# Fitting a helical minibinder to a VWFA domain

A protein surface that mixes oily and charged groups poses an awkward chemical problem. A binder can gain by covering the nonpolar parts, but it pays for every polar group that it takes out of water and leaves without a partner. The site considered here, on a VWFA domain-containing protein from Mesorhizobium, was such a surface. Phenylalanine, isoleucine and leucine lay among arginines, aspartates and glutamines, spread over helices, a strand and nearby loops.

The target sequence: MFHATLRSVRGRVSGVCLLAATIPLTGVEARANDVDAAIVFAIDTSASISIEHATLQRQGHVEALRSKDVADAIEGGPVGCIAITYIQWSSVGRLQTILPWTTICDGEQAAAAASAIDRVGDTGRGRSYRGRTSISFAIDISSQLLDRFQGTATKKIIDVSSNGTNNDGLPVAESRLRTIAKGYIINAIAVARDEPGVTADLPRYLRENVIGGAGSFVIAPDTPADYSTAIRRKLVLEISNVAPGNGCTTCYRTLRSLL

The starting design, an 83-residue minibinder: MSRRERERRDRRRREMLKKLAVEGYELWRKRKRERGEEGDEVDVDEIKEIYKELVKKYGLDPATYGEPYSFELFFIFVFLLIR

In silico complex, binder last:
């Protein structure tokens, strides 16, 4: 009786010891970190973002973060880490933080961030507010998030995902110029190729008015099947150390033509 | 105005707006509690009225603090404190 009881207790102690081994997420503690890139994902949730567009944005980023290519790009950098935050915006003052500043140094950490975005990110359903599209607000708040990043980053990047042009808040050109002046890079994802009644060429609008900084680019996938691949390739390029002004002007043209 | 003078003015404005945002956040929280409201939903018009009150309270220059960007920065700083 005593030997069987003692052995059973030792056999069951594994469950209790596992409870004591809970490790908090270190990337959420806002410690000073050296990273290769700090990236704000700024995701449009305006009224024009359909269920289909919301799915493309959310799943595209989730699949990219879960990919081997992105994990390899992260681990292959000089530091071997990046920091990301994922925010959703619409009108001035309509902002939701889906993922706070999170440090990612390997594929497991990237997948954990992807799972958080997948669980909480916009589905296009159940919105209590039908928002306008303030790209200027998205840029300005993303710029402030980068200012507050507690650490060092070789590159500081804002990724704007949108299906429309700026129609609320400040002139987008002013927000763009202030942000570039800090040395930040603005890239964009066109979730649609047009905005009905406004422009037949949304990617051109983003190129001319929204993006900026050395090596900035727009991605504009033609079909839904291309979205996750395009976002994955975008992230690899952003994480990889293709330095602006390293004397490779053709690299920048080739980069834009592939996207 | 020279580039350095603009940079110094912009830095002073930003630092002042950060200080105002702390007080603005506390006023916003207090007024929500007094109304019995919960949650973190932000009414931009309410924050704008608080901003106008604080600009008046401290006698801040309307040429600088009446600019649309001054309010947007104030709003962003308040919003980031709610988080």
């Amino acid at each position: 009786m005593f030997h069987a009881t003692l052995r059973s207790v030792r056999g069951r102690v594994s469950g209790v010891c596992l409870l004591a081994a809970t490790i908090p997420l270190t990337g959420v503690e806002a410690r000073a970190n050296d990273v290769d890139a700090a990236i704000v994902f700024a995701i449009d949730t305006s009224a024009s973002i359909s269920i289909e567009h919301a799915t493309l944005q959310r799943q595209g980023h989730v699949e990219a973060l879960r990919s081997k290519d992105v994990a390899d790009a992260i681990e292959g950098g000089p530091v071997g880490c990046i920091a990301i935050t994922y925010i959703q915006w619409s009108s001035v003052g309509r902002l939701q933080t889906i993922l706070p500043w999170t440090t990612i140094c390997d594929g497991e950490q990237a997948a954990a961030a992807a799972s958080a975005i997948d669980r909480v990110g916009d589905t296009g359903r159940g919105r209590s507010y039908r928002g306008r599209t303030s790209i200027s607000f998205a840029i300005d708040i993303s710029s402030q998030l980068l200012d507050r990043f507690q650490g060092t980053a070789t590159k500081k990047i804002i990724d704007v995902s949108s299906n429309g042009t700026n129609n609320d808040g400040l002139p987008v050109a002013e927000s763009r110029l202030r942000t570039i002046a800090k040395g930040y890079i603005i890239n964009a994802i066109a979730v649609a190729r047009d905005e009905p009644g406004v422009t037949a060429d949304l990617p051109r609008y983003l190129r001319e008015n929204v993006i900026g900084g050395a090596g900035s680019f727009v991605i504009a996938p033609d079909t839904p099947a291309d979205y996750s691949t395009a976002i994955r390739r975008k992230l690899v390029l952003e994480i990889s150390n293709v330095a602006p002004g390293n004397g490779c002007t053709t690299c920048y043209r080739t980069l834009r033509s592939l996207l | 105005m020279s580039r350095r003078e603009r940079e110094r003015r912009d830095r002073r404005r930003r630092e002042m707006l950060k200080k105002l945002a702390v007080e603005g956040y506390e006023l916003w929280r207090k007024r929500k509690r007094e109304r019995g409201e919960e949650g973190d939903e932000v009414d931009v018009d309410e924050i704008k009225e608080i901003y106008k009150e604080l600009v008046k309270k401290y006698g801040l220059d309307p040429a600088t603090y009446g600019e649309p960007y001054s309010f947007e920065l104030f709003f962003i700083f308040v919003f980031l404190l709610i988080r």

All structures and binding effects described here were predicted by computation, and none was measured. Each mutant was made from the baseline, meaning the best design so far, and compared with it.

In the starting model, the binder made most of its contacts through helix 4, which lay against the target helix running from F137 to R148. Binder helix 2 and a nearby loop met the target around G93 and R94, at the start of a strand.

## The loop beside the target's strand

The first mutant carried E41Y, in a binder loop, and was inferior by the score. The glutamate had formed a salt bridge with target R94, and with tyrosine in its place the binder could not be positioned reliably. Tyrosine can stack against arginine but has no negative charge to offer, so losing the charge pair was a plausible cause. The baseline kept E41.

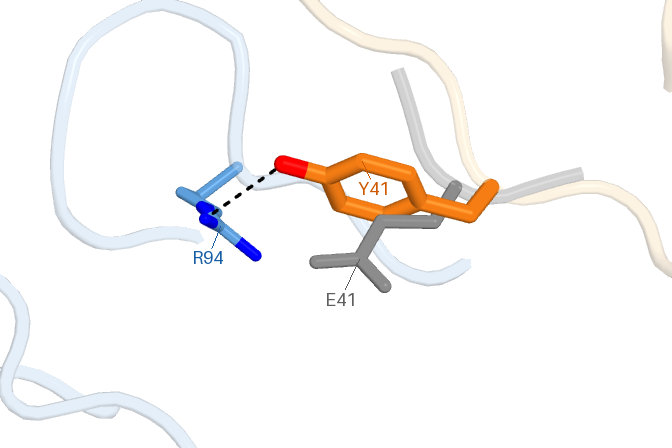
The binder change E41Y beside target R94, with the old side chain in gray, the new one in orange and the target residue in blue. Only one of the repeated predictions is pictured each time, with dashes for its possible hydrogen bonds; the text counts only contacts that most of the models share.

## Along the face of helix 4

Two changes early in helix 4, P68L and L73G, came together, and computed binding went down sharply. Binder P68 had only grazed target L170, while L73 had rested against target Q144. The mutant gave no trustworthy arrangement of the complex. Glycine removes the side chain and tends to loosen a helix, which made L73G a natural suspect, although neither change was tested alone.

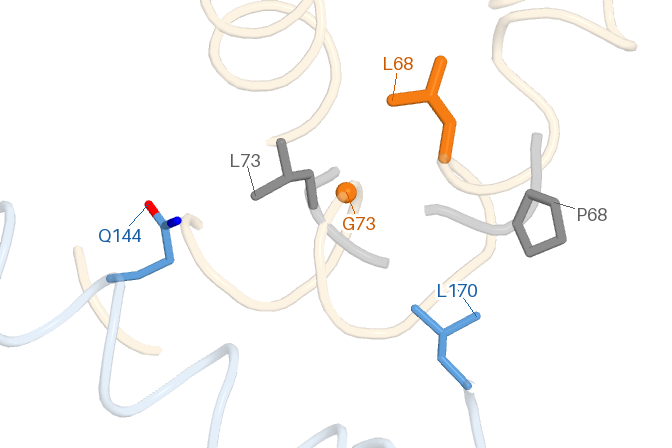
P68L and L73G, laid onto the baseline's pose, with target Q144 and L170.

With L73Q on its own, the design was inferior to the baseline by the score. Leucine had packed against target Q144, and although two glutamines can in principle hydrogen bond, the model was too uncertain to show any such pairing. A polar target residue need not call for a polar partner: glutamine has methylene groups and a flat amide face on which a leucine can rest.

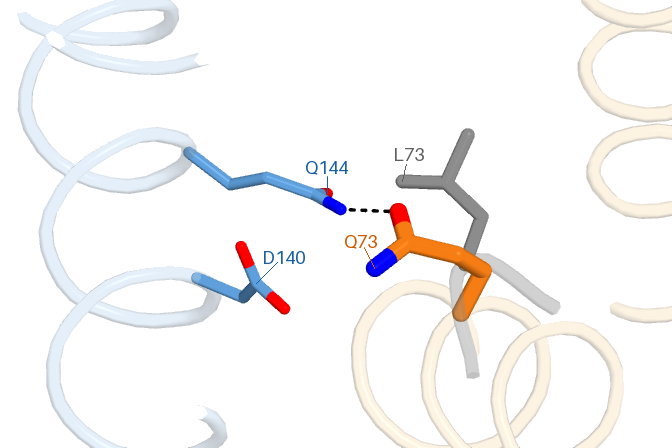
L73Q on the binder, shown with target D140 and Q144.

Computed binding also went down with E72F, one position earlier in the helix. The glutamate had packed against target D140 and L170, placing its negative charge near that of D140. Phenylalanine removed this apparent repulsion, yet no dependable binding geometry emerged. The ring may have been too bulky, or poorly suited to lying beside a carboxylate, but the contacts did not settle the matter.

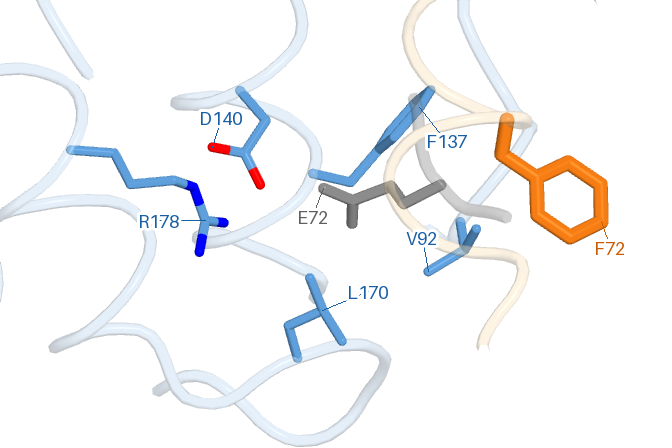
E72F, overlaid on the baseline's pose, among target V92, F137, D140, L170 and R178.

The L73I mutant, which exchanged leucine for its isomer, was far inferior by the score. Where leucine had met target Q144, isoleucine could not be placed with confidence. Isoleucine branches at the beta carbon, right beside the backbone, which restricts its orientations in a helix. Since it fared worse than polar glutamine, shape and helix compatibility probably mattered more here than oiliness alone.

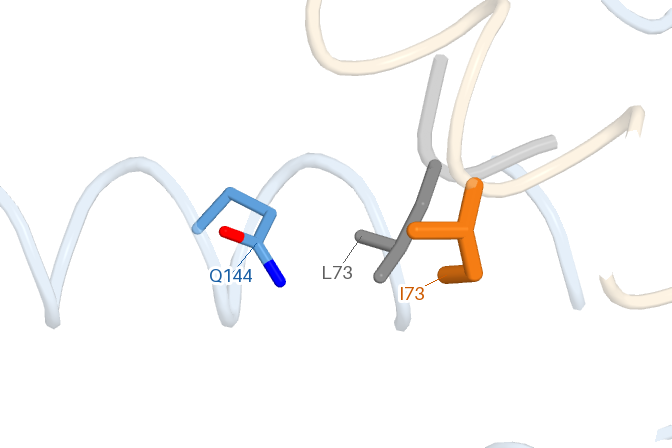
L73I on the binder, next to target Q144.

One turn along the helix, F77T sent computed binding down. The phenylalanine had also leaned on target Q144, and the threonine mutant's placement was unresolved. Threonine is short, polar and beta-branched, so it may have both failed to reach the target and made the helix less stable.

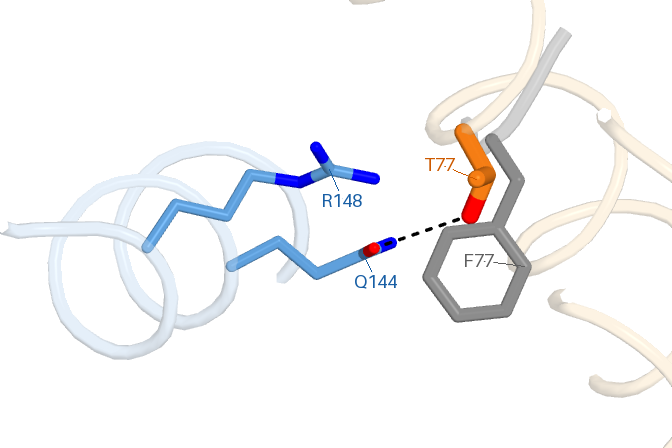
F77T on the binder, with target Q144 and R148.

Near the end of helix 4, L80I proved far inferior by the score. Leucine had lain against target R148, whose long side chain offers a nonpolar stretch beneath its charged tip. The prediction gave no firm position for the mutant. As at position 73, moving the branch toward the backbone probably spoiled the fit despite preserving the side chain's size.

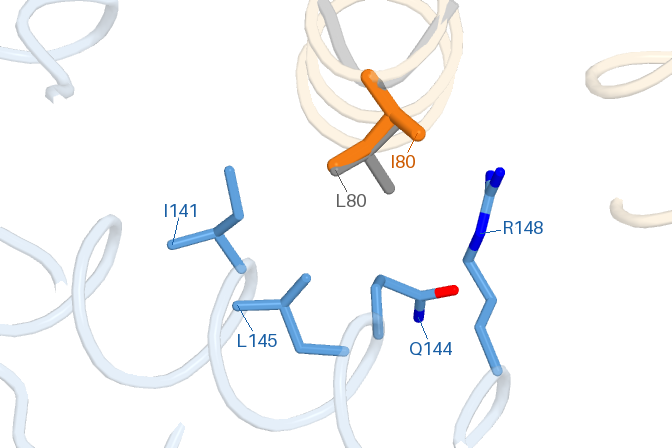
L80I, superimposed on the baseline's pose, with target I141, Q144, L145 and R148.

At the other end of the helix, Y69Q brought computed binding down steeply. The tyrosine had packed against target L170 and R178, and an aromatic ring suits both a leucine and the flat head of an arginine. Glutamine gave no credible docked model, perhaps for lack of that broad, rigid surface. The starting design remained the baseline.

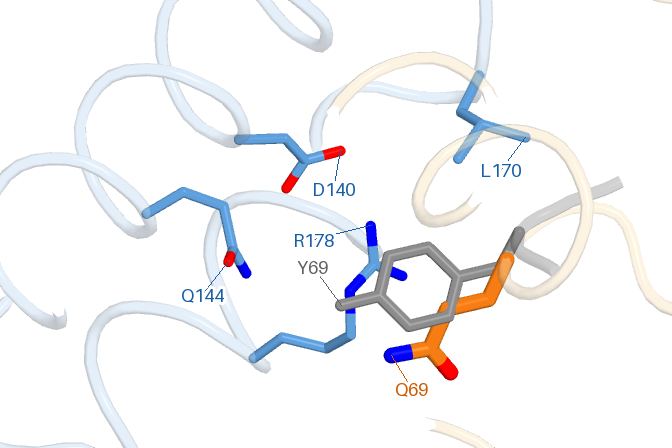
Y69Q on the binder, with target D140, Q144, L170 and R178.

## Helix 1 at the rim

The R14E mutant reversed a charge in binder helix 1 and was far superior by the score. Arginine had made no consistent contact with the target, whereas the glutamate sat near target D147, another negative charge. Elsewhere, binder F77 gained packing against target R148, and binder L80 against target I141.

Bringing like charges together did not explain the gain. One possibility was that glutamate eased repulsion within the arginine-rich helix 1, or between that helix and the target's arginines, letting the binder settle differently. R14E was carried into the new baseline.

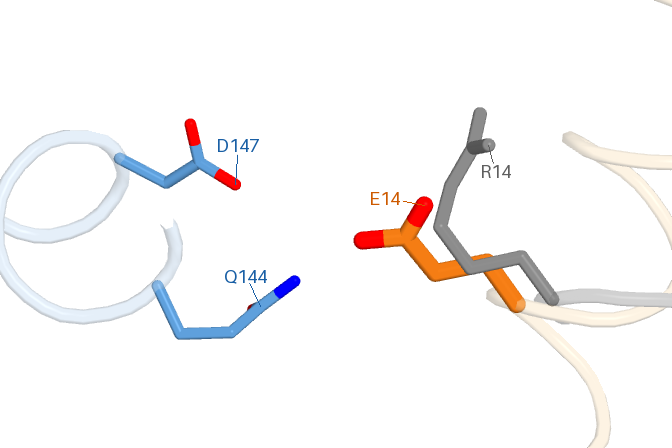
R14E on the binder, near target Q144 and D147.

## The contacts with the target's loops

On this background, Y69V drove computed binding down a long way. In the baseline, the tyrosine had packed against target L170 and R178 and also hydrogen bonded to R178. Valine still touched both residues but could not make that bond. Binder E72 also lost its packing on target F137, as did binder F77 on target R148, suggesting that a small, beta-branched residue here disturbed the seating of the whole helix.

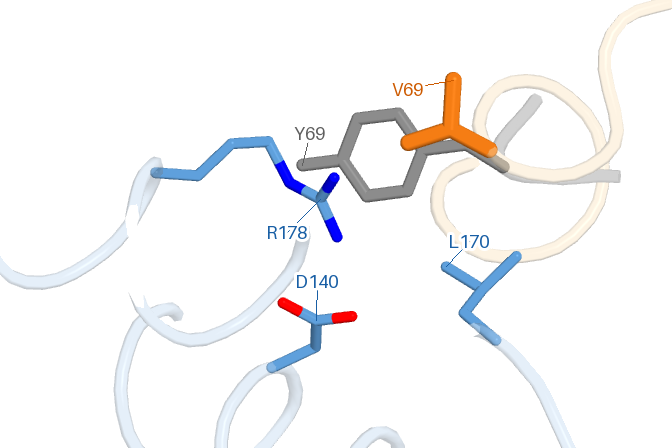
Y69V on the binder, with target D140, L170 and R178.

V44T, in helix 2, left computed binding essentially unchanged. Valine had packed against target G93, while threonine only brushed V92 and G93. The two side chains have nearly the same shape, with a hydroxyl replacing a methyl, and the result suggested that this contact contributed little or tolerated some polarity. The baseline kept valine.

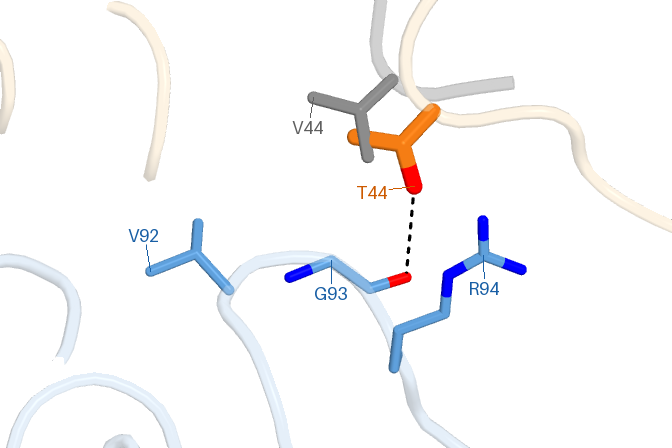
V44T on the binder, beside target V92, G93 and R94.

## Helix 4 against the target's helices

The next mutant combined I76N and F77L and was far inferior by the score. Binder I76 had sat in the middle of the interface against target F137, D140, I141 and Q144, while F77 had covered Q144 and R148. No reliable complex was predicted afterward. Putting a polar asparagine against the nonpolar F137 and I141 seemed the likelier problem, but its effect could not be separated from the loss of the ring at position 77.

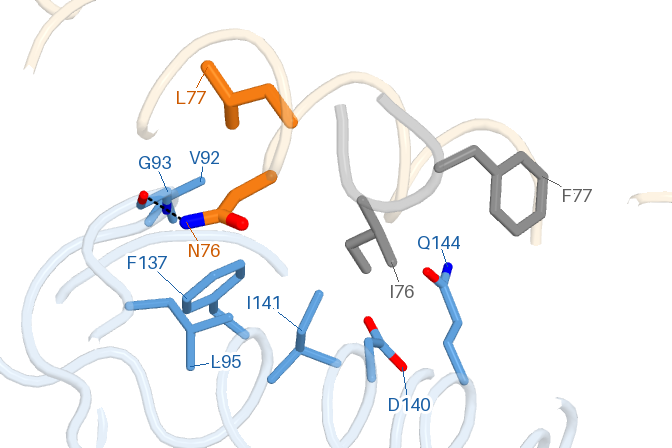
I76N and F77L on the binder, with target residues including F137, D140, I141 and Q144.

Computed binding went down heavily with L80N. The baseline's leucine had reached both target I141 and R148, and the mutant's position on the target was uncertain. Asparagine branches at the same carbon as leucine but is smaller and polar. Taken with L80I, this suggested that the position needed both leucine's shape and its nonpolar character.

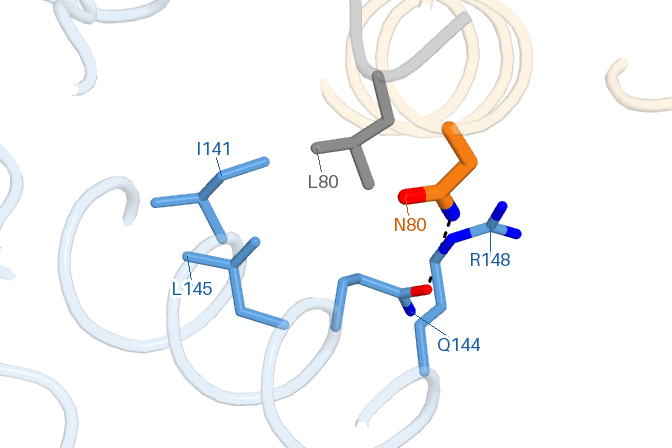
L80N on the binder, with target I141, Q144, L145 and R148.

Y69Q came up again, now alongside E14, and the mutant was far inferior by the score. It gave up the tyrosine that had packed on target L170 and R178 and hydrogen bonded to R178, and no convincing pose resulted. Polar glutamine and nonpolar valine had both fared badly, which pointed to the large aromatic side chain as the likely requirement. The baseline still differed from the start only by R14E.

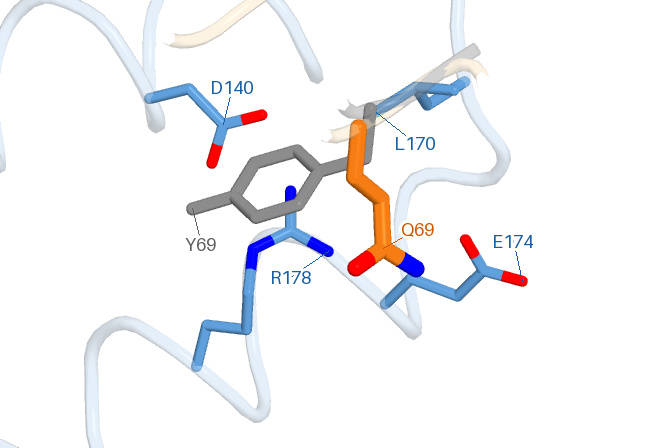
Y69Q on the binder, with target D140, L170, E174 and R178.

## The strand-facing side of helix 4 and the tail

With F75L, in the middle of helix 4, computed binding went up markedly. Phenylalanine had packed against target G93 and F137, whereas leucine only skimmed V92 and G93. Binder E14 gained a hydrogen bond to target Q144, while the contacts of binder F77 with R148 and binder L80 with I141 disappeared.

The predicted gain thus came with less packing. The ring may have been propping the helix in a less favorable position, with the smaller leucine letting the binder shift, though the contacts alone could not establish this. F75L joined R14E in the baseline.

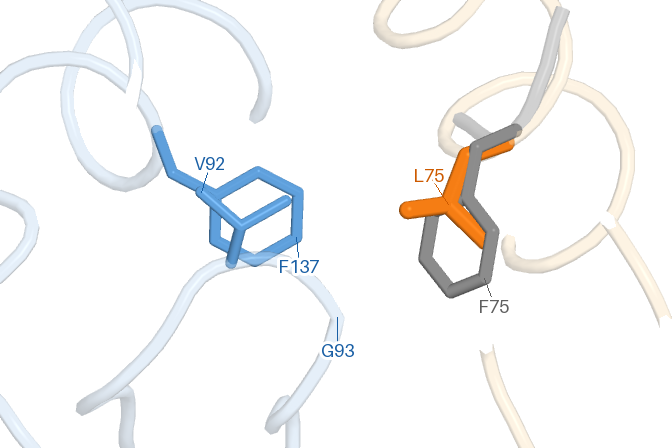
F75L on the binder, with target V92, G93 and F137.

A mutant pairing F79L in helix 4 with R83Q at the binder's C-terminus was superior by the score. Leucine kept the phenylalanine's contacts with target G93 and L95 and added one with F137. Arginine 83 had made only glancing contact with target T97. Glutamine packed against L95 and T97, hydrogen bonded to the backbone of both, and also bonded to the T97 side chain.

A glutamine amide can both donate and accept hydrogen bonds, which suits the exposed backbone of a strand. Either that pairing or the leucine's fit could have produced the gain, and neither was isolated. Both changes were kept.

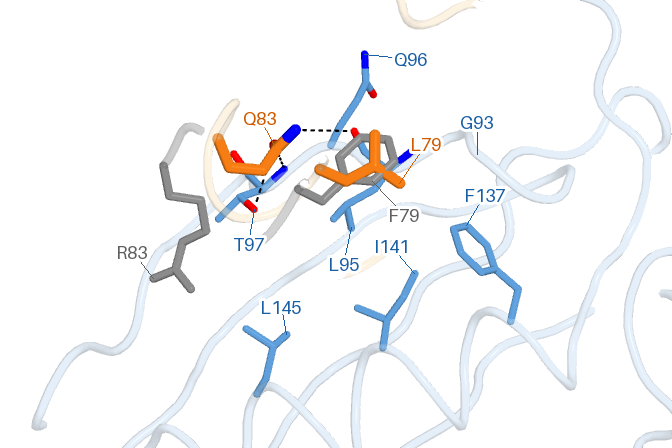
F79L and R83Q on the binder, with target residues including G93, L95, T97 and F137.

## The interface as a whole

The best design carried R14E, F75L, F79L and R83Q. It was far superior to the start by the score, and its interface was predicted with confidence.

Its sequence: MSRRERERRDRRREEMLKKLAVEGYELWRKRKRERGEEGDEVDVDEIKEIYKELVKKYGLDPATYGEPYSFELFLIFVLLLIQ

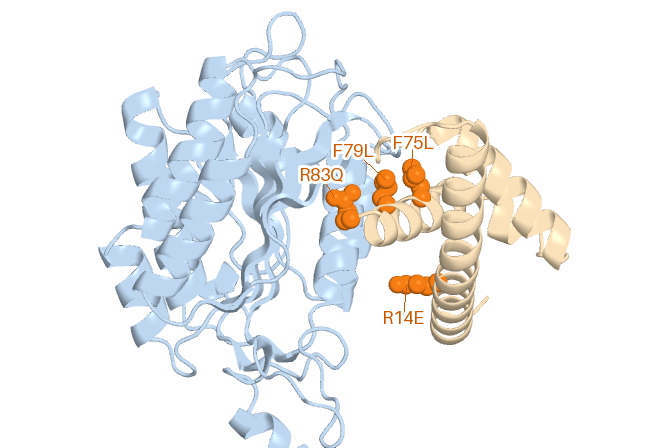
The whole final complex, with the target in pale blue, the binder in pale orange and the side chains that differ from the start as orange spheres.

The predictions favored a largely nonpolar face on binder helix 4. I76 sat at its center against target F137, D140, I141 and Q144. Around it, the preferred residues were tyrosine at 69 for target L170 and R178, leucine at 73 and phenylalanine at 77 for Q144, and leucine at 80 for L145 and R148. Toward the target's strand, leucine was favored over phenylalanine at 75, and also at 79 when accompanied by Q83.

At the rim, the predictions favored polar side chains on the binder: E41 paired with target R94, E14 hydrogen bonded to Q144, and Q83 met the backbone of L95 and T97. Binder E14 and E72 were each preferred to the one alternative tried despite lying near target aspartates, so a nearby like charge was not reason enough to remove a residue. Position 44 accepted valine or threonine.

The changes to avoid, by these predictions, were giving up the salt bridge at 41, removing the ring at 69, and putting polar or beta-branched residues at 73, 77 or 80. At 73 and 80, even the step from leucine to isoleucine carried a large cost in computed binding.